# Reading a nanobody interface with PqqD, side chain by side chain

The target is coenzyme PQQ synthesis protein D (PqqD) from Clostridia, possibly just one domain of the full protein. The site combines a loop, the strand that follows it and the neighbouring helices. The binder is a 126-residue nanobody (VHH).

Target sequence: MKLKKEFLCHTTDQEAMLVPTGRAGFAGLVRGNKTLGIILNLLEKETTEAEIIAAMKARFDAPEEVLARDVRTALQNLRDVGALAE

Starting nanobody: QVQLQESGGGLVMTGGSLRLSCAVSGRTLSDYAMAWFRQAPGKEREFVSGMLWSSGSTYSADSVKDRFTISRDKTKNTVYLQMNSLKPEDTAVYYCAAQRYDGFIVFGLPKKYDYWGQGTQVTVSS

Predicted structure:
């Protein structure tokens, strides 16, 4: 899975945004915290849910089940707006 | 446990202005994102404008971003939509909606919003 090119990713140290272009088929915005920013950066190239969860475990001191749930929720939200190429 | 009531709709001429209000009761909105949606006859609900209650950060659909402005008054627990340069294409029922923000938010998908008002009609005539 990876981000579709029709979506533009903007990240800072504390926030992330995913902005649709006119060809994305979605008229809205995805916005989140630093966690979303890390996930979006990993999705710039082909990856898997398991690889994203592993990257999150390397960066955060939270229980694995919490990180996995957060990743799944983020990926589902990205699917819901049509932002993932799978 | 959150109740939303829209007001301020009506009939207006092309080029005119209206301000919609959404009064919120039941709880404070510190962890919520607020949005306006609209639905024209025979169409799906479409996103108009939204904001994070706490920070006041806003986002509007491209079709309205230079004409419509979302705002809020924390002391009145009220969200506003200022609509300027109205066009017949803006004719719709306008809905106020709220979703809880937990660090990830999707503006623009109705299914993400847990609370909805009853709607207020805006009609823009030639």
């Amino acid at each position: 899975m990876k981000l579709k090119k029709e979506f533009l990713c903007h990240t800072t140290d504390q926030e992330a945004m995913l902005v649709p272009t006119g060809r994305a088929g979605f008229a809205g915005l995805v916005r989140g915290n630093k966690t979303l920013g890390i996930i979006l950066n990993l999705l710039e190239k082909e990856t898997t849910e398991a690889e994203i969860i592993a990257a999150m475990k390397a960066r955060f001191d939270a229980p694995e089940e919490v990180l996995a749930r957060d990743v799944r929720t983020a990926l589902q939200n990205l699917r819901d707006v049509g932002a993932l190429a799978e | 446990q959150v109740q939303l009531q829209e007001s301020g709709g009506g009939l207006v001429m092309t080029g005119g202005s209206l301000r919609l209000s959404c009064a919120v009761s039941g709880r404070t909105l510190s962890d919520y994102a607020m949005a306006w949606f609209r639905q024209a006859p025979g169409k799906e609900r479409e996103f108009v404008s939204g904001m994070l209650w706490s920070s006041g950060s806003t986002y509007s659909a491209d079709s309205v971003k230079d004409r419509f402005t979302i705002s809020r008054d924390k002391t009145k627990n009220t969200v506003y939509l200022q609509m300027n340069s109205l066009k017949p294409e803006d004719t719709a029922v306008y809905y106020c909606a709220a979703q809880r923000y937990d660090g990830f938010i999707v503006f623009g998908l109705p299914k993400k919003y847990d609370y909805w008002g009853q709607g207020t009609q805006v009609t823009v005539s030639s």

All structures and binding effects described here come from computer prediction, not from experiments. Numbering runs sequentially along each chain rather than following an antibody scheme.

In the starting model, the nanobody's CDR3 lies along target residues L29 to N33, making backbone hydrogen bonds, and also reaches the helix carrying N77, D80 and V81. CDR2 contacts target G28, L29 and R31. Each mutant is compared with the baseline, meaning the best design so far. Mutations are always in the binder.

## CDR3 against the target's strand and helices

The first mutation is V106->Q. The valine packs against target F26, V30, N77 and V81. The result is a large predicted loss, and the model cannot place the mutant with confidence. Glutamine probably brings a long, polar side chain into a mostly greasy spot where its amide lacks good partners.

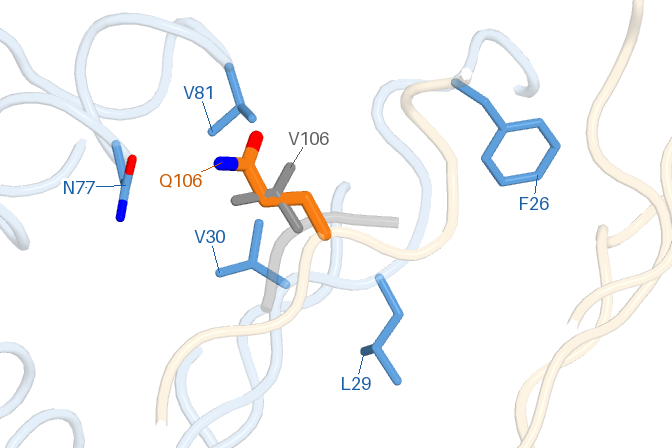
V106->Q near target F26, L29, V30, N77 and V81, with the old side chain gray, the new one orange and the target's residues blue. In every panel, a dashed line is a polar contact in that particular model; a bond that most other predictions lack is treated as absent in the text.

F104->G removes a ring that rests on target V30, L36, A74 and N77. Predicted binding is essentially unchanged, and the baseline stays. The glycine only grazes R31 and G32. The contacts don't explain why losing so much packing costs so little, but the ring appears dispensable.

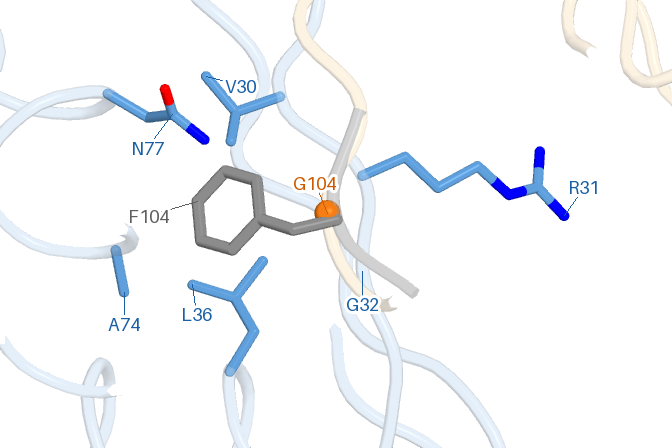
F104->G with target V30, R31, G32, L36, A74 and N77.

V106->W comes together with L109->W. The leucine lies against target F26, D80 and V81, sharing F26 and V81 with the valine. This pair is predicted to weaken binding greatly, and no reliable pose emerges. Two indole rings may be more than this shared patch can hold, though their effects can't be separated here.

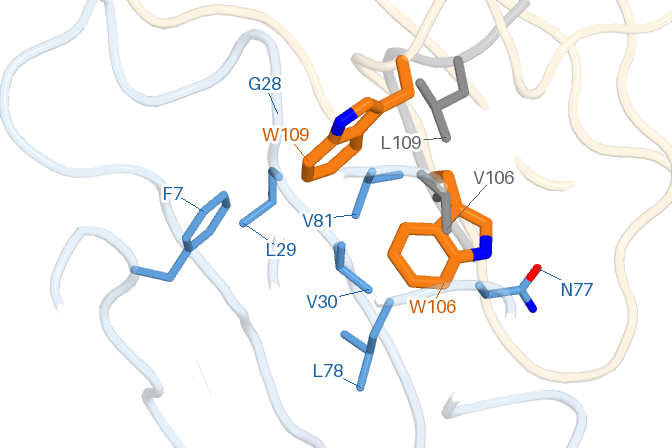
V106->W and L109->W among target F7, G28, L29, V30, N77, L78 and V81.

Y101->K and G108->L change two residues with little direct contact: Y101 brushes target G32, and G108 skims F26, A27 and G28. A large predicted loss follows, with no trustworthy placement. Light contact need not mean spare room. Glycine may permit a tight turn beside the target loop, or the tyrosine may support CDR3's shape.

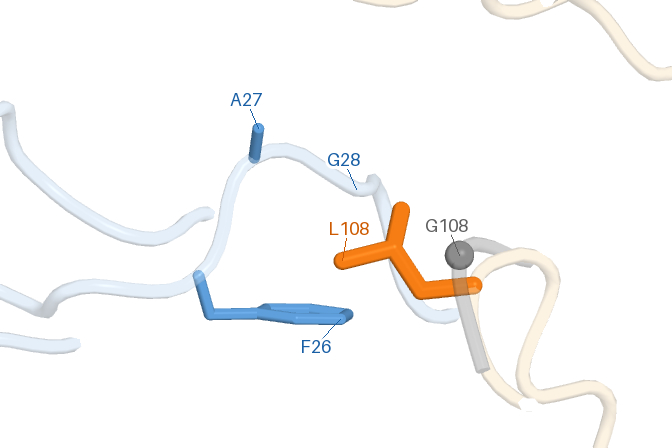
G108->L beside target F26, A27 and G28.

The next mutant combines I105->G and K111->Y. I105 packs on target R31 and hydrogen-bonds to it backbone to backbone, while K111 lies against D80 in a salt bridge. The mutations are predicted to weaken binding, and the docking becomes uncertain. Glycine could loosen the paired strand, and tyrosine cannot supply the positive charge, so either may contribute.

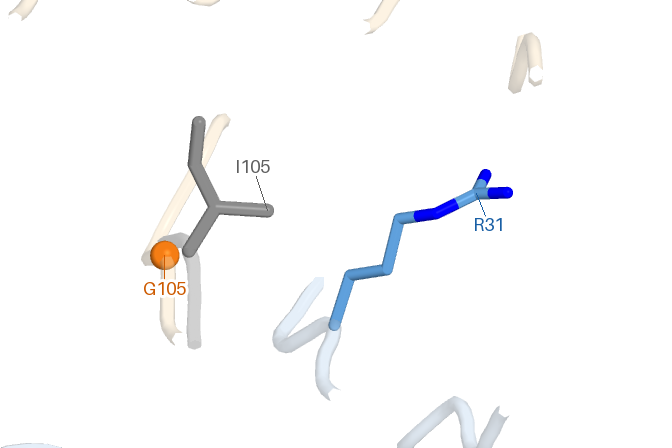
I105->G next to target R31.

## The F26, D80 and V81 patch and nearby CDR3 positions

L109->I is paired with K112->T. The leucine covers target F26, D80 and V81, and the lysine hydrogen-bonds to N77 while packing on D80 and forming a salt bridge with it. The outcome is a predicted loss, without a dependable pose. Isoleucine branches closer to the backbone than leucine, and threonine is short and uncharged, so both shape and charge are plausible causes.

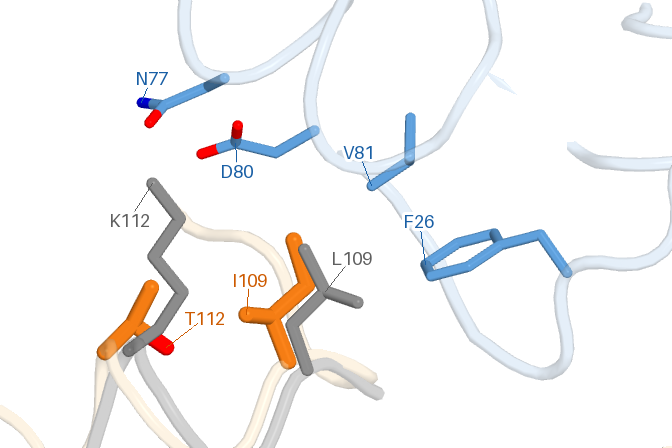
L109->I and K112->T with target F26, N77, D80 and V81.

G103->Q and L109->R alter a glycine whose backbone hydrogen-bonds to that of target N33, plus the leucine on the F26 patch. Together they give a large predicted loss, and the complex is no longer modelled confidently. Arginine might seem a natural partner for D80, but it would also put charge against F26 and V81. The glutamine's share is unknown.

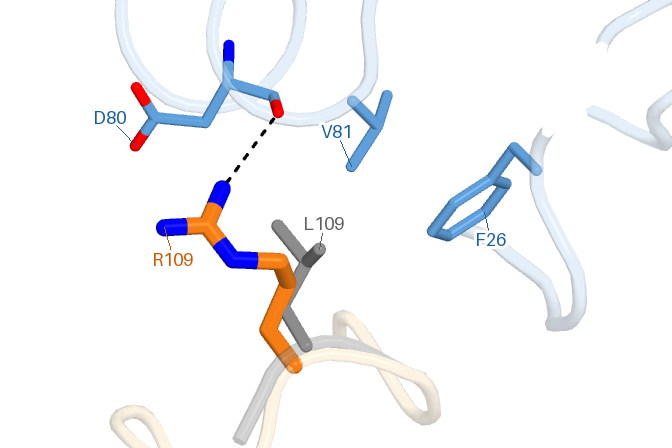
L109->R facing target F26, D80 and V81.

G103->Y arrives with F107->Y. G103 makes the backbone bond to target N33, and F107 both packs on L29 and bonds to its backbone. Binding is predicted to weaken, with no convincing pose to inspect. The added hydroxyl at 107 may be awkward in a nonpolar contact, or tyrosine may sit poorly at 103. This mutant cannot distinguish the two.

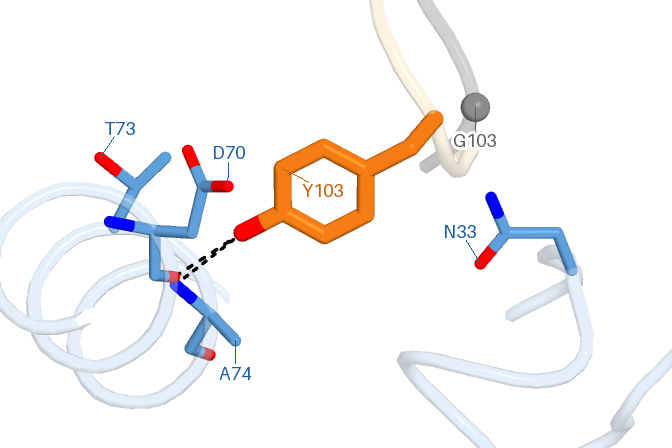
G103->Y near target N33, D70, T73 and A74.

V106->I and K112->S change the valine among target F26, V30, N77 and V81 and the lysine that engages N77 and D80. The prediction is a loss, and the placement is unreliable. Even one extra carbon could crowd position 106, but serine also gives up a salt bridge. Both mutants that shorten K112 fare worse, although each carries a second mutation.

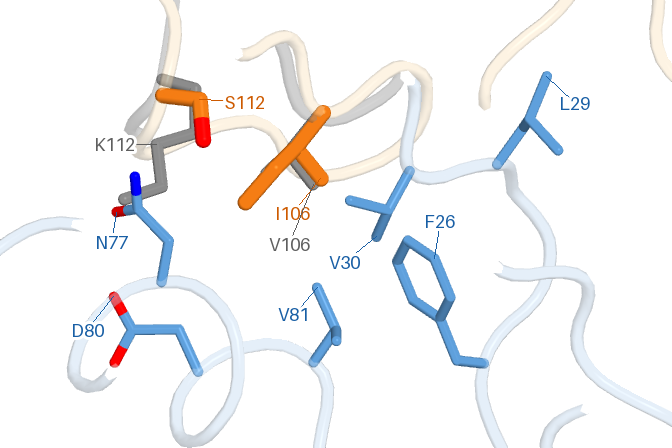
V106->I and K112->S with target F26, L29, V30, N77, D80 and V81.

L109->F, on its own, swaps the leucine touching target F26, D80 and V81 for an aromatic residue. It is predicted to weaken binding sharply, leaving no confident pose. Hydrophobicity is apparently not enough, and a flat, rigid ring may not fit where leucine does.

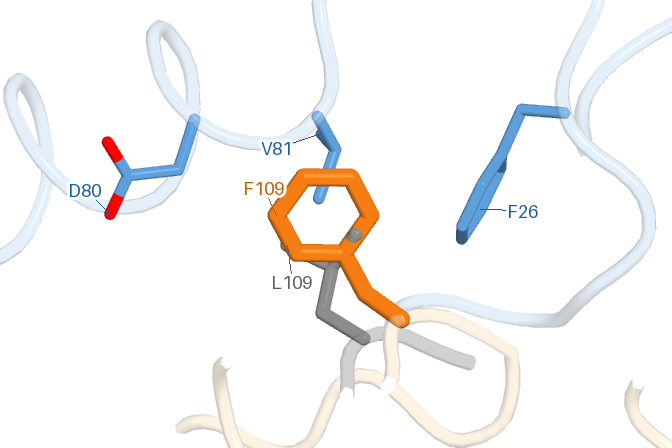
L109->F against target F26, D80 and V81.

L109->V puts a smaller side chain at the same contact with target F26, D80 and V81. This too is a large predicted loss, with the binding mode unresolved. Valine may fall short of the surface. Taken with phenylalanine, it suggests that leucine's particular length and branching matter.

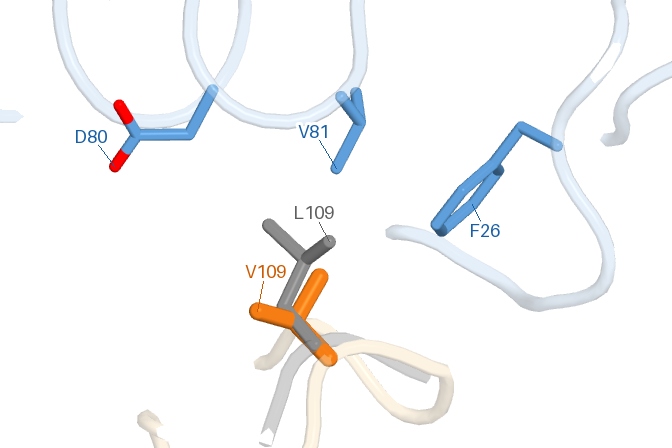
L109->V against target F26, D80 and V81.

## Along the target's L29 to N33 edge

G103->S and F104->M change the backbone partner of target N33 and the ring lying on V30, L36, A74 and N77. The pair brings a predicted gain and becomes the baseline. S103 keeps the backbone bond, and M104 packs on the same residues as the phenylalanine, so the contacts offer no clear explanation. Serine may steady the backbone, or flexible methionine may settle in more easily, but neither can be credited alone.

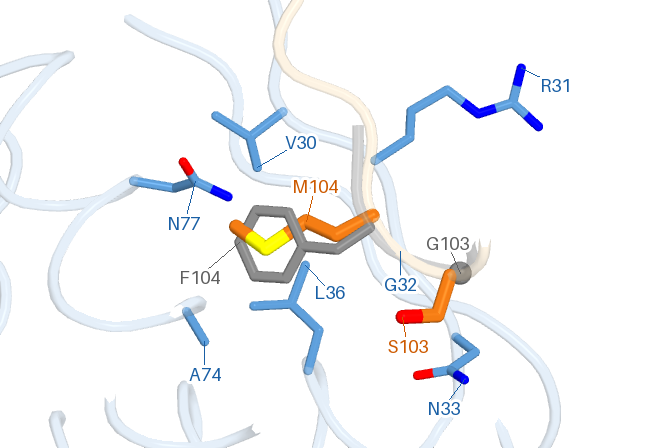
G103->S and F104->M with target V30, R31, G32, N33, L36, A74 and N77.

Next come I105->V and F107->L. In this baseline, I105 contacts target R31 through its backbone bond, while F107 bonds to L29 and packs on it. The mutations are predicted to strengthen binding, and both are carried forward. The backbone bonds persist, V105 packs on R31, and L107 still covers L29. In CDR2, L52 now packs on R31 and S57 regains its hydrogen bond to it. The smaller side chains may let both CDRs close around the strand, though their separate contributions are unknown.

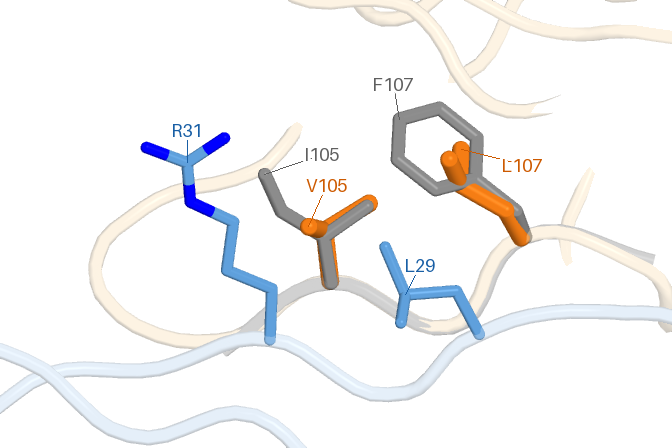
I105->V and F107->L beside target L29 and R31.

Y59->I in CDR2 is combined with V105->T. The tyrosine packs on target G28 and L29 and hydrogen-bonds to the G28 backbone, while the valine packs on R31 and pairs with its backbone. The predicted loss is large, and no pose is credible. Isoleucine cannot make tyrosine's side-chain hydrogen bond, and threonine puts a hydroxyl in place of a methyl that may serve in packing. Either could hurt.

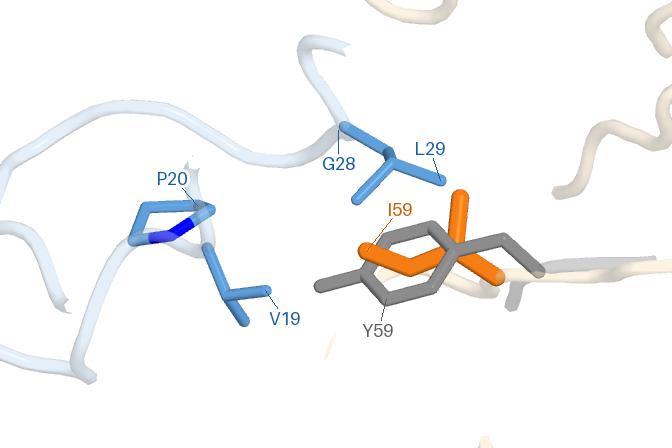
Y59->I near target V19, P20, G28 and L29.

## Around the F26 loop and the helix faces

L109->W is now tried alone, replacing the leucine that still sits on target F26, D80 and V81. It is predicted to weaken binding severely, and the model finds no firm placement. Tryptophan here is therefore unfavourable even with V106 intact, consistent with a patch that selects for shape.

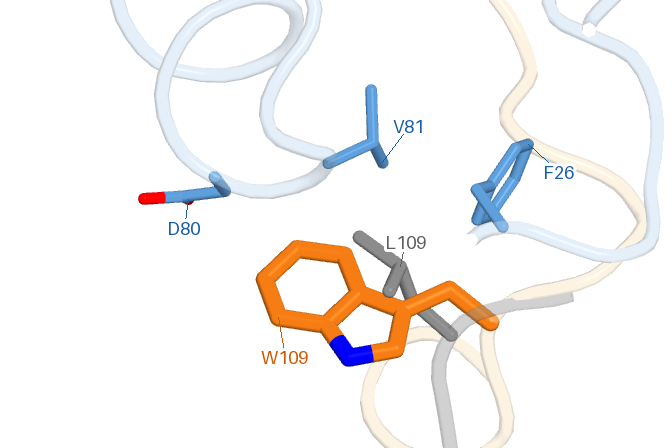
L109->W at target F26, D80 and V81.

V106->R is made alongside G108->L. The valine now packs on target V30 and N77, and the glycine lightly touches F26, A27 and G28. The mutant shows a large predicted loss and lacks a reliable pose of its own. A long, charged side chain probably suits 106 poorly, and leucine may again disturb the turn at 108, but the blame can't be divided.

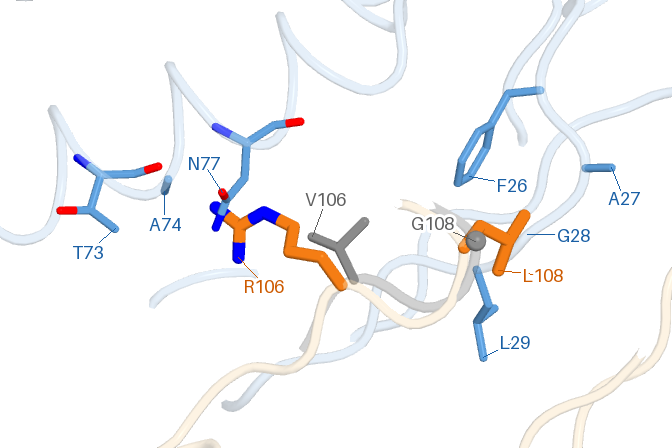
V106->R and G108->L, laid onto the earlier design's pose, with target F26, A27, G28, L29, T73, A74 and N77.

S103->W replaces a residue whose contact is the backbone bond to target N33. The result is a predicted gain, and this mutant becomes the baseline. W103 keeps that bond and adds packing on T35, L36 and D70, while V106 loses its contact with V30. The indole probably helps by covering helix surface that serine cannot reach. Bulk alone is thus an unlikely explanation for the earlier losses with glutamine or tyrosine here, both of which came with other mutations.

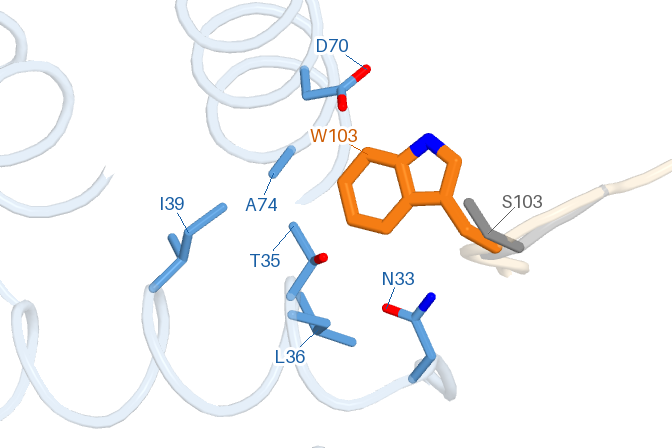
S103->W with target N33, T35, L36, I39, D70 and A74.

Y59->F and G108->S change the tyrosine that packs on target G28 and L29 and bonds to the G28 backbone, and the glycine that skirts F26, G28 and L29. The outcome is a large predicted loss. F59 keeps only the L29 packing, and framework residue F47 also loses contact with G28. S108 packs on F26 and G28, and M104 gains contact with V30, but these evidently don't compensate. The missing hydroxyl is a likely cause, though a side chain at 108 could also push the target loop away.

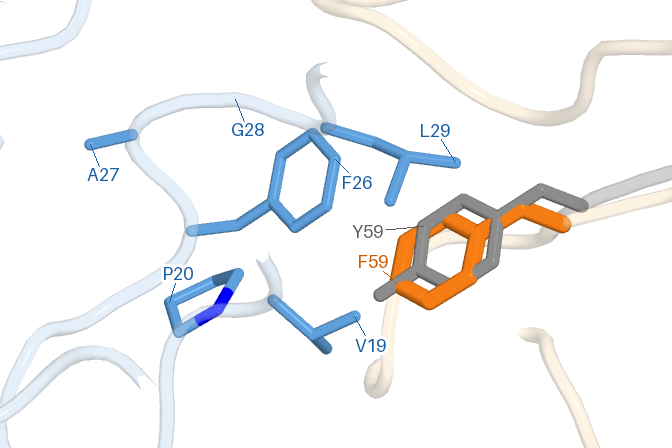
Y59->F with target V19, P20, F26, A27, G28 and L29.

## The complete interface

The best design overall is the S103->W mutant, which differs from the start by G103->W, F104->M, I105->V and F107->L. It has a confidently modelled interface and shows a large predicted gain over the starting nanobody.

Final nanobody: QVQLQESGGGLVMTGGSLRLSCAVSGRTLSDYAMAWFRQAPGKEREFVSGMLWSSGSTYSADSVKDRFTISRDKTKNTVYLQMNSLKPEDTAVYYCAAQRYDWMVVLGLPKKYDYWGQGTQVTVSS

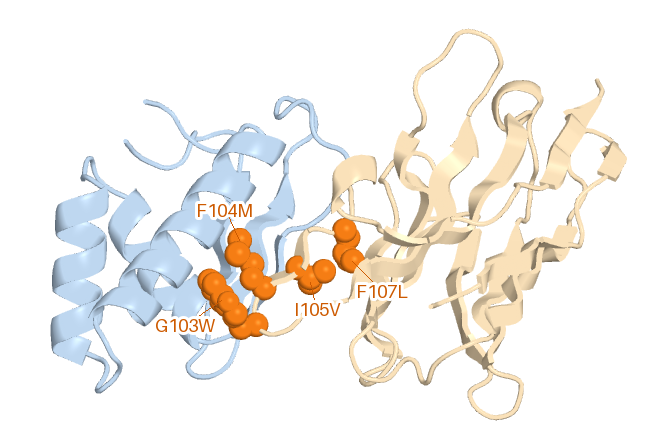
The whole final complex, with the target pale blue, the binder pale orange and the side chains that differ from the start as orange spheres.

For this target, the predictions favor a CDR3 whose backbone pairs with target N33, R31 and L29 through binder positions 103, 105 and 107. Tryptophan suits 103, where it reaches target T35, L36 and D70. Modest aliphatic residues, V105 and L107, work well together along the strand, with binder L52 and S57 also engaging R31. Position 104 is more forgiving: methionine serves, and glycine was about as good as phenylalanine.

Around the target's F26 loop and D80 helix, the predictions favor keeping what is there. Single mutations make the strongest case for leucine at 109, where valine and aromatic rings both lose heavily, and for valine over glutamine at 106. Evidence from paired mutations also supports tyrosine at 59 for the G28 backbone bond, glycine at 108, and lysines at 111 and 112 facing D80. The changes to avoid are added bulk or polarity at 106, reshaping 109, adding a side chain at 108, and removing those polar contacts.